Student: The target is a MarR family transcriptional regulator from Ligilactobacillus: MDNMNKSTIEYLVAKFNRKIRLSLNRELLKYGLNEANFYYLFVVINNPGINQVQMIKLLDREQSIVTKQISNLVKNGWLEKRKSTTDHRQTELYPTSKTLDNIDDITEITEKVSAEVTSNLSEKESATLQKLLQKVL

The starting nanobody, numbered sequentially along its chain, is: EVQLVESGGGVVQPGRSLRLSCAASGFVFSYFQMSWVRQAPGKGLEWIGDIRGNGKTKYNPSLKSLVTISRDDSTNTLYLQMNSLRAEDTAIYYCAKIAYKGFPDILLWGKGTLVTVSS

Predicted structure:
């Protein structure tokens, strides 16, 4: 009787995520970005004028973490804050020229990382993996 | 006020070329990745290709030799050049504003322009 332990999906996903995060951190280092904050640029460029409250809700993360990451991205010249023209108590986030000039290269980094972490899969297997993950999420 | 308006469709003969335009208004065009998609009569949507803000393109492999996507950020215009048209290229052609690494992938659709390839 074979009593082998089987890896479960949550363990496999955790290991896969760690592989992705390590590769992202390596590739993003030259931008002063990391796996924890680079995605904020995509959120803002896709939603110019998004306010911090909306961004915290969308990211579904602890408010203090989100606020700190936004502040760092503003300080480092990736995002800018503007006062809302409709509600002066709200600040709105916009991408800077630094973000616009680099976002395509950052996008290519994410594609490179995706290819790297699935390099032992065929194109068909990678496409199937992506479809199955979309179904679960 | 946010709009994508395609133009340049019509009836063309097989073997000819056609250039479609998509005029964008109401948003900062240069911020966004753009796409062309088509739908033949009675068929599903077929992705043609994407173009990034820096001009880099990605094409549906089955169409890559027949189409070229370009953009002019100074006029807020997206273009689709199609060559060696065949009857199977008859479709409504849509431009789309798409998200960078976001969900949903398509943020806004154009109204479409009809291309009919017929002798």
């Amino acid at each position: 009787m074979d009593n082998m332990n089987k890896s479960t999906i949550e363990y496999l996903v955790a290991k896969f995520n760690r592989k992705i995060r390590l590769s992202l951190n390596r590739e993003l280092l030259k931008y002063g970005l990391n796996e924890a904050n680079f995605y904020y640029l995509f959120v803002v460029i896709n939603n110019p004028g998004i306010n911090q409250v909306q961004m915290i809700k969308l990211l579904d993360r602890e408010q203090s973490i989100v606020t700190k990451q936004i502040s760092n991205l503003v300080k480092n010249g990736w995002l800018e804050k503007r006062k809302s023209t409709t509600d002066h108590r709200q600040t709105e986030l916009y991408p800077t020229s630094k973000t616009l000039d680099n976002i395509d290269d950052i996008t290519e980094i994410t594609e490179k990382v995706s290819a790297e972490v699935t390099s032992n899969l065929s194109e068909k297997e990678s496409a199937t993996l992506q479809k199955l993950l979309q179904k679960v999420l | 006020e946010v709009q994508l308006v395609e133009s340049g469709g019509g009836v063309v003969q097989p073997g000819r070329s056609l250039r479609l335009s998509c005029a964008a208004s109401g948003f900062v065009f240069s911020y966004f990745q753009m796409s062309w998609v088509r739908q033949a009569p009675g068929k599903g949507l077929e992705w043609i290709g994407d173009i990034r803000g820096n001009g880099k393109t990605k094409y549906n492999p089955s169409l890559k030799s027949l189409v070229t996507i370009s953009r002019d950020d100074s006029t807020n215009t997206l273009y689709l050049q199609m060559n060696s048209l065949r009857a199977e290229d008859t479709a409504i052609y849509y431009c789309a504003k798409i998200a960078y690494k976001g969900f949903p992938d398509i943020l806004l659709w154009g109204k479409g322009t009809l291309v009919t390839v017929s002798s």

Where do they meet?

Tutor: At a mostly helical site. Binder Tyr31, Phe32, Tyr100 and Lys101 cover a largely nonpolar patch including target Phe42, Ile45, Pro48 and Leu100, while CDR2 faces the target's acidic Asp104, Glu108 and Glu111. All structures and binding effects here are computed, not measured.

Student: What does Q33R do in the first round? This CDR1 glutamine has no stable contact.

Tutor: It gives a predicted gain and becomes the parent sequence. Arg33 grazes target Asp104, and the pose shifts: binder Arg52 trades its salt bridge with target Glu111 for ones with target Asp104 and Asp105, while binder Asn54 loses contacts. Extra positive charge probably suits this acidic helix.

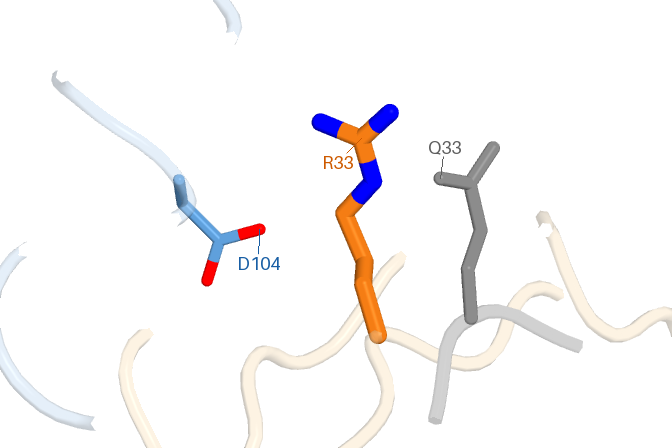
Q33R beside target Asp104, with the old side chain gray, the new one orange and target residues blue. Each close-up shows one of several predicted models, with close polar atoms joined by dashes; the text goes by what most predictions agree on, which may be fewer bonds.

Student: And Y31I+K101G? Tyr31 in CDR1 rests on target Ile45, Pro48, Pro95 and Leu100, and Lys101 in CDR3 on target Phe42 and Thr110.

Tutor: Predicted binding is reduced. Ile31 keeps only target Ile45 and Leu100, and Gly101 makes a backbone hydrogen bond to target Tyr39. Losing a ring against the prolines may matter, though neither mutation is isolated.

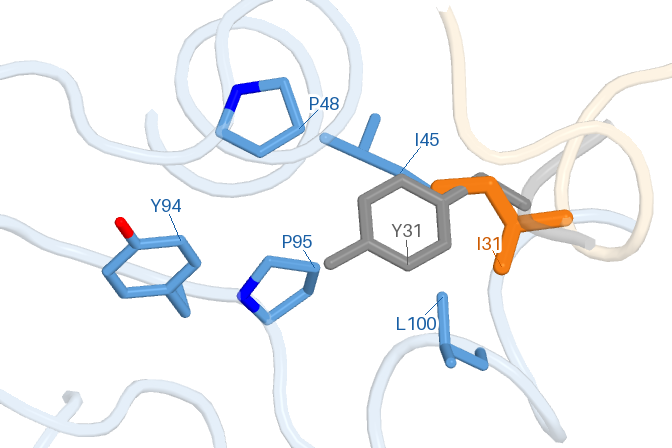
Y31I near target Ile45, Pro48, Pro95 and Leu100.

Student: What about V28W+R52H+Y100H? Val28 in CDR1 brushes target Pro48, and Arg52 pairs with the acidic helix. Tyr100 in CDR3 lies against target Phe42, Ile45 and Ile103, hydrogen bonding to Asp104 and, through backbone, Asn46.

Tutor: The predicted loss is large, and no reliable pose emerges. Histidine is smaller than either residue it replaces and mostly neutral, so both charge pairing and packing may suffer.

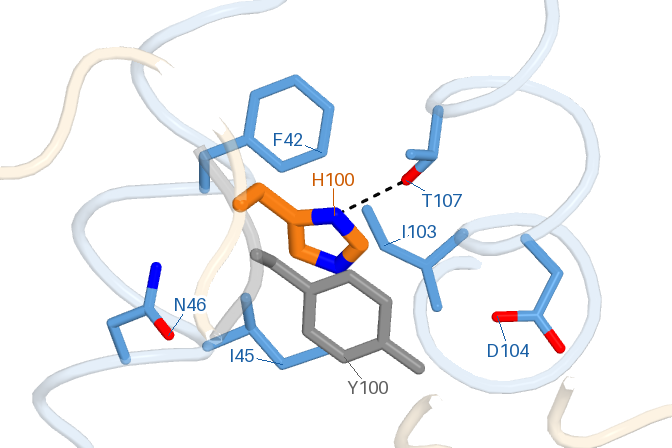
Y100H among target Phe42, Ile45 and Ile103.

Student: Lys58 in CDR2 has no lasting contact. How does K58Y fare?

Tutor: Predicted binding is essentially unchanged, so the parent sequence stays. Tyr58 finds no steady partner either, suggesting a peripheral position.

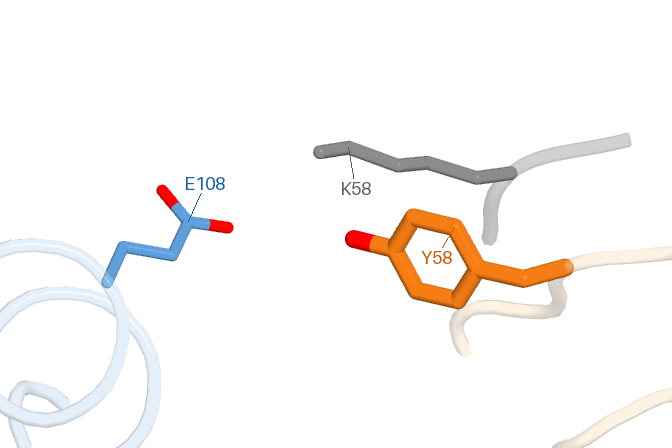
K58Y with target Glu108.

Student: What of V28I+Y31I+K101G, altering the residues that meet target Pro48, its nonpolar neighbors and Thr110?

Tutor: The predicted effect is negative. Ile28 makes no stable contact, Ile31 again misses the prolines, and Gly101 skims target Tyr39 and Phe42. Reduced packing is a plausible cause.

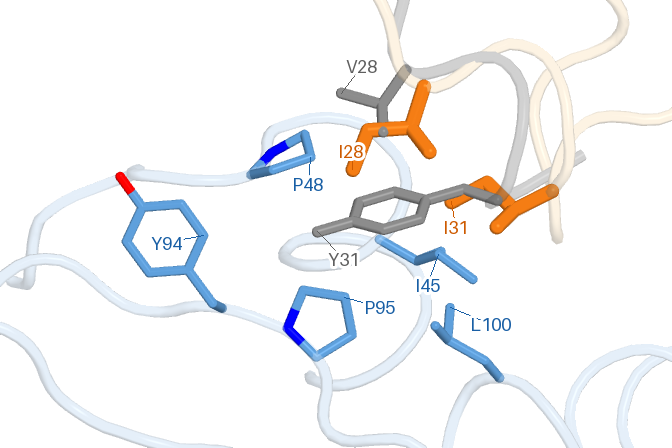
V28I+Y31I near target Pro48, Pro95 and Leu100.

Student: And K101R, where the lysine leans on target Phe42 and Thr110?

Tutor: The predicted effect is about neutral, and it is not kept. Arg101 lies against target Thr110 and Glu111 and hydrogen bonds to Ser114. Binder Gly102 gains a backbone hydrogen bond to target Tyr39, and binder Phe103 reaches target Phe42 and Val43. Added contacts need not improve a prediction.

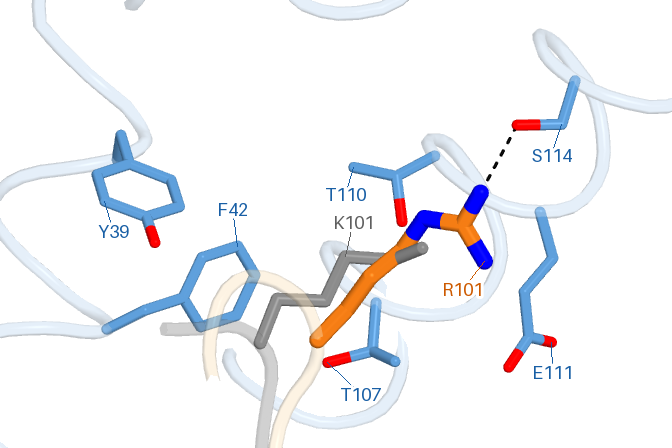
K101R near target Thr110, Glu111 and Ser114.

Student: How about Y100F+G102Y+F103S in CDR3? Tyr100 packs and hydrogen bonds as before, Gly102 grazes target Tyr39 and Asn46, and Phe103 has no steady partner.

Tutor: It is predicted to bind about as well, leaving the parent sequence in place. Phe100 retains target Ile45 and Ile103 but loses the hydrogen bonds. Tyr102 covers target Phe38, Tyr39 and Phe42, and Ser103 brushes target Asn46. The new aromatic packing may offset the losses.

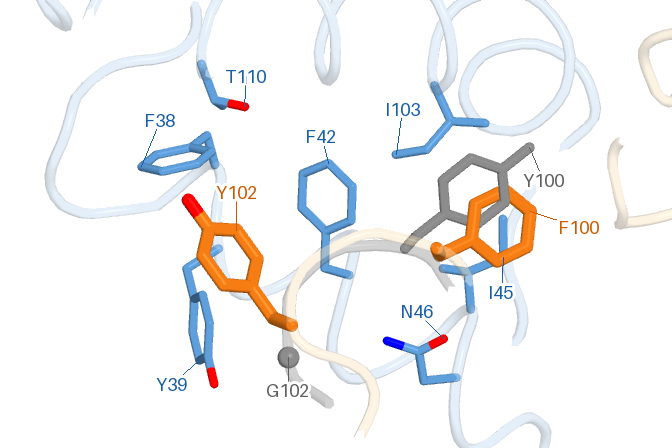
Y100F+G102Y with target Phe38, Tyr39, Phe42 and Ile45.

Student: Phe32 in CDR1 only lightly touches target Ile45 and Asn46. What does F32E do?

Tutor: It brings a large predicted loss, with no trustworthy pose. The light contacts don't explain that size. Perhaps the ring supports the loop, or a carboxylate is costly beside a nonpolar patch.

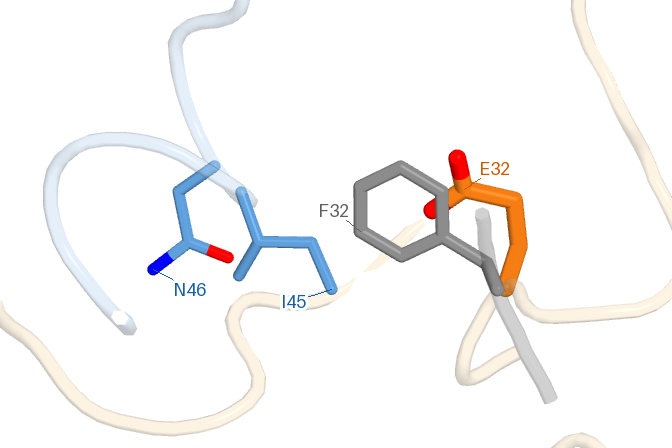
F32E beside target Ile45 and Asn46.

Student: And Y31I+F32Y+F103G? That changes the ring on the target's prolines, its neighbor by target Asn46, and the unengaged Phe103.

Tutor: Predicted binding is sharply reduced, and the binder's placement is uncertain. Disturbing both CDR1 rings could be responsible, although glycine might also loosen CDR3.

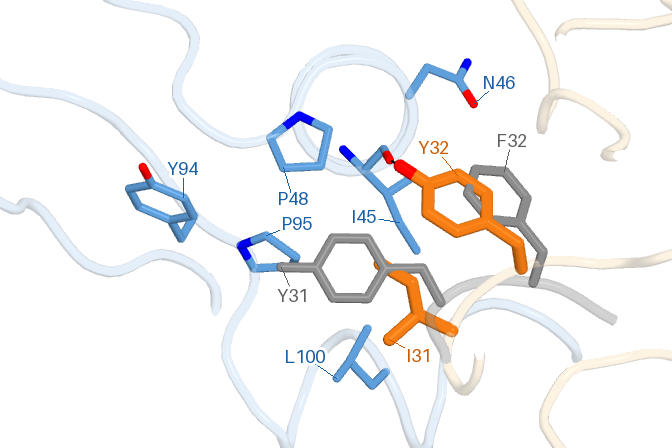
Y31I+F32Y near target Ile45, Asn46 and Pro48.

Student: What happens with K58Y+Y100E+G102R? Lys58 is unengaged, Tyr100 sits on the nonpolar patch, and Gly102 skims target Tyr39 and Asn46.

Tutor: This variant is predicted to bind far worse and has no dependable pose. K58Y alone is neutral, which points toward CDR3. Glu100 would put an acid near nonpolar residues and target Asp104, but Arg102 may contribute.

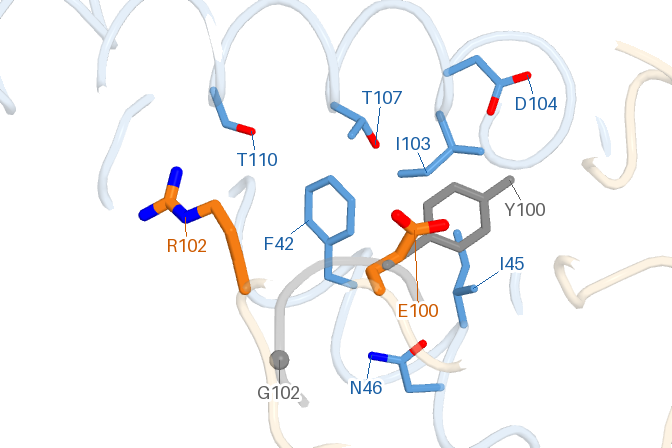
Y100E+G102R near target Phe42, Ile103 and Asp104.

Student: And F32Y+Y100M, at two rings that meet target Ile45 and Asn46?

Tutor: The predicted effect is strongly negative, with no pose firm enough to read. Flexible methionine may replace a flat ring poorly, or the added hydroxyl on Tyr32 may not fit.

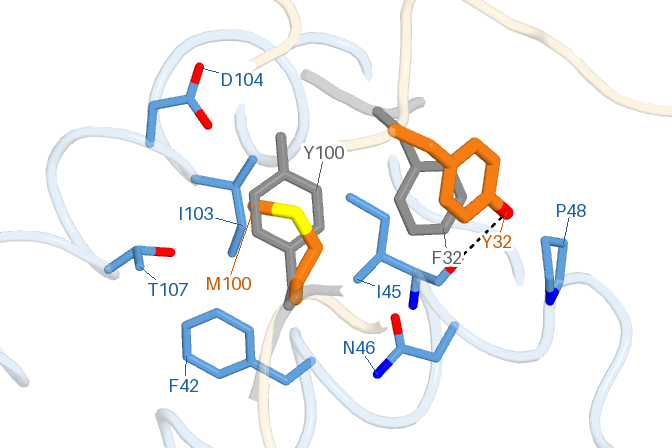
F32Y+Y100M with target Phe42, Ile45 and Asn46.

Student: What about K101F+P104K in CDR3? Lys101 meets target Phe42 and Thr110, while Pro104 has no stable contact.

Tutor: Predicted binding is improved, and both mutations join Q33R in the parent sequence. Neither new residue steadily touches the target, so the contacts don't explain the result.

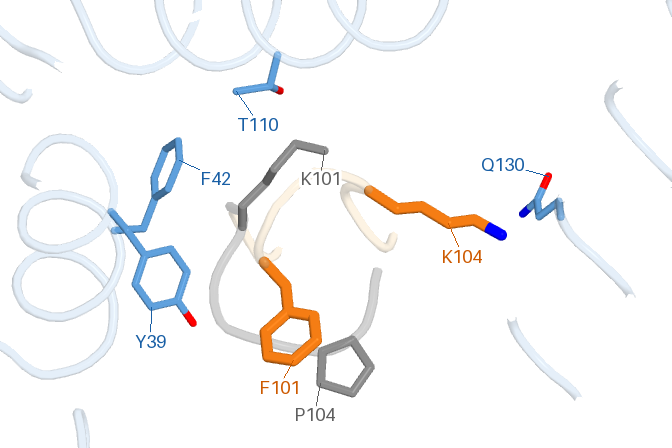
K101F+P104K with target Tyr39, Phe42 and Thr110.

Student: How does Y31R+A99Q fare? Tyr31 covers the target's prolines, Ile45 and Leu100, and Ala99 in CDR3 is unengaged.

Tutor: There is a large predicted loss and no reliable pose. Arginine probably suits that nonpolar surface badly, though the bulkier Gln99 could also disturb its loop.

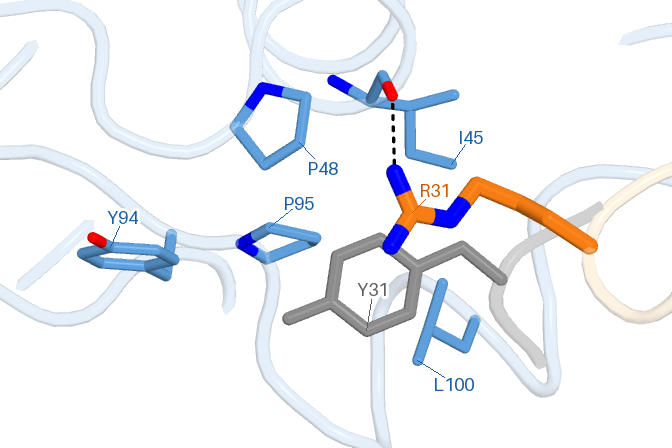
Y31R near target Pro48, Pro95 and Leu100.

Student: The binder's Asp105, in CDR3, just reaches target Glu111. What does D105E do?

Tutor: It is predicted to bind worse. Glu105 rests on target Thr107 but comes close to target Asp104 and Glu111. Repulsion between like charges likely outweighs the added packing.

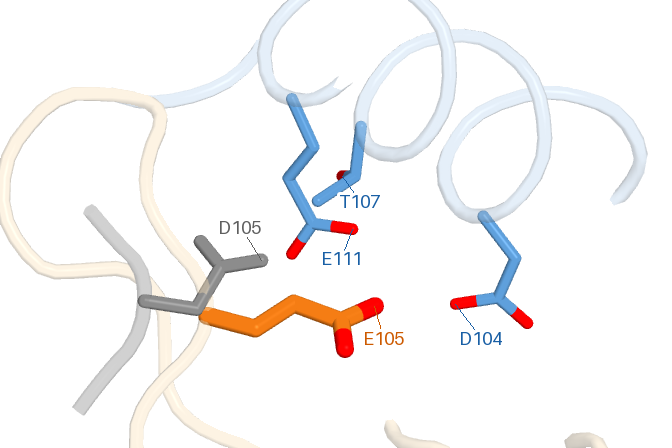
D105E near target Asp104, Thr107 and Glu111.

Student: And R52S+K104F+D105E? Arg52 forms salt bridges with target Asp104, Asp105 and Glu108. Binder Lys104 is unengaged, and binder Asp105 grazes target Glu111.

Tutor: Predicted binding is greatly reduced. Ser52 merely brushes target Asp104, and the other two make no stable contact. The lost salt bridges are the likeliest cause, though D105E is also unfavorable alone.

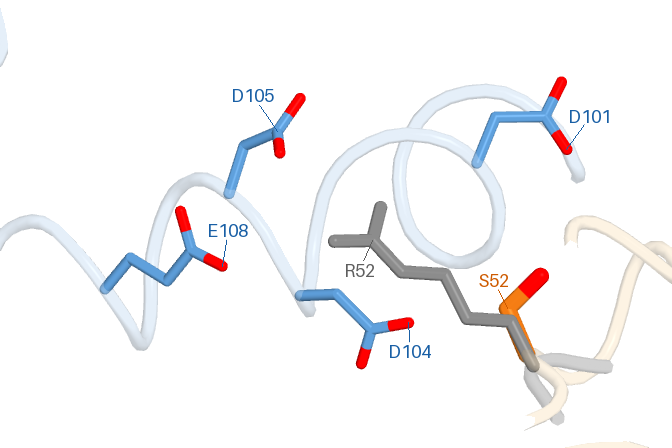
R52S with target Asp104, Asp105 and Glu108.

Student: What of G53R+F101G+L107D? Gly53 in CDR2 and both CDR3 residues lack steady contacts.

Tutor: The predicted effect is positive, and all three enter the parent sequence. Arg53 lies against target Leu100 and hydrogen bonds to its backbone. Gly101 skims target Tyr39 and Phe42, Asp107 stays unengaged, and binder Arg52 loses its salt bridge to target Asp104. Arg53 plausibly adds an anchor, but its share cannot be separated.

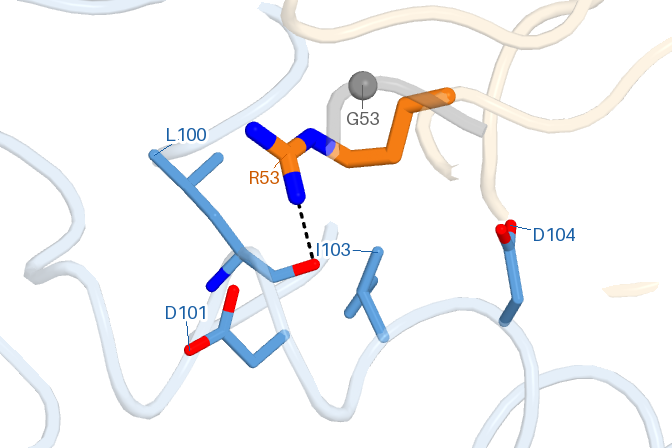
G53R near target Leu100, Asp101 and Asp104.

Student: And F32D+G102T? Phe32 now rests on target Asn46, and Gly102 has no lasting contact.

Tutor: The predicted loss is large. Asp32 loses that packing, and Thr102 only grazes target Tyr39. As with F32E, an acid seems a poor substitute for this ring.

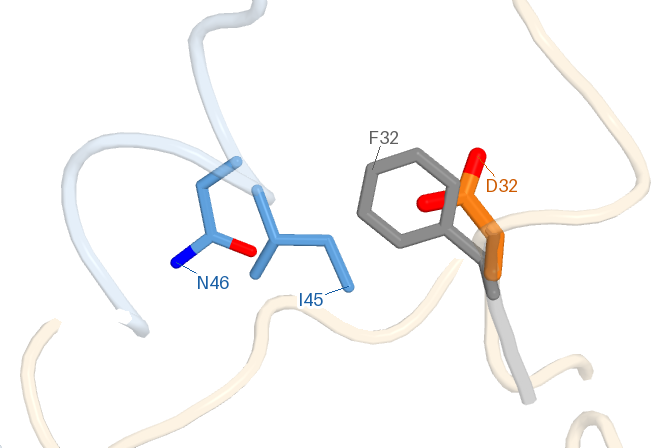
F32D beside target Ile45 and Asn46.

Student: Which variant ranks highest overall?

Tutor: The one carrying Q33R+G53R+K101G+P104K+L107D: EVQLVESGGGVVQPGRSLRLSCAASGFVFSYFRMSWVRQAPGKGLEWIGDIRRNGKTKYNPSLKSLVTISRDDSTNTLYLQMNSLRAEDTAIYYCAKIAYGGFKDIDLWGKGTLVTVSS

It is predicted to bind far better than the start, with moderate confidence in the modelled interface.

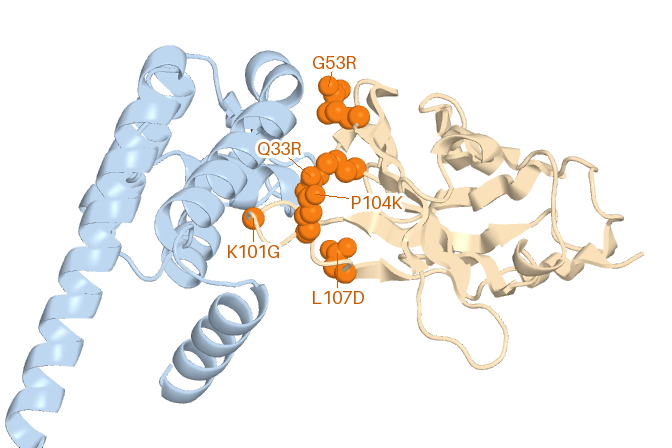
The final complex, with the target pale blue, the binder pale orange and side chains that differ from the start as orange spheres.

Student: So what does this target want from a binder?

Tutor: The predictions favor aromatic rings on the nonpolar patch: Tyr31 over target Pro48, Pro95 and Leu100, Phe32 by target Asn46, and Tyr100 against target Phe42, Ile45 and Ile103. Phe100 is tolerated, at least alongside G102Y+F103S.

They also favor arginines along the acidic helix: Arg33 pairing with target Glu111, Arg52 with target Glu108, and possibly Arg53 at the backbone of target Leu100. Binder positions 58 and 101 look more permissive.

They argue against acids at binder position 32, a longer acid at 105, and combinations that remove Arg52 or the large rings at 31 and 100.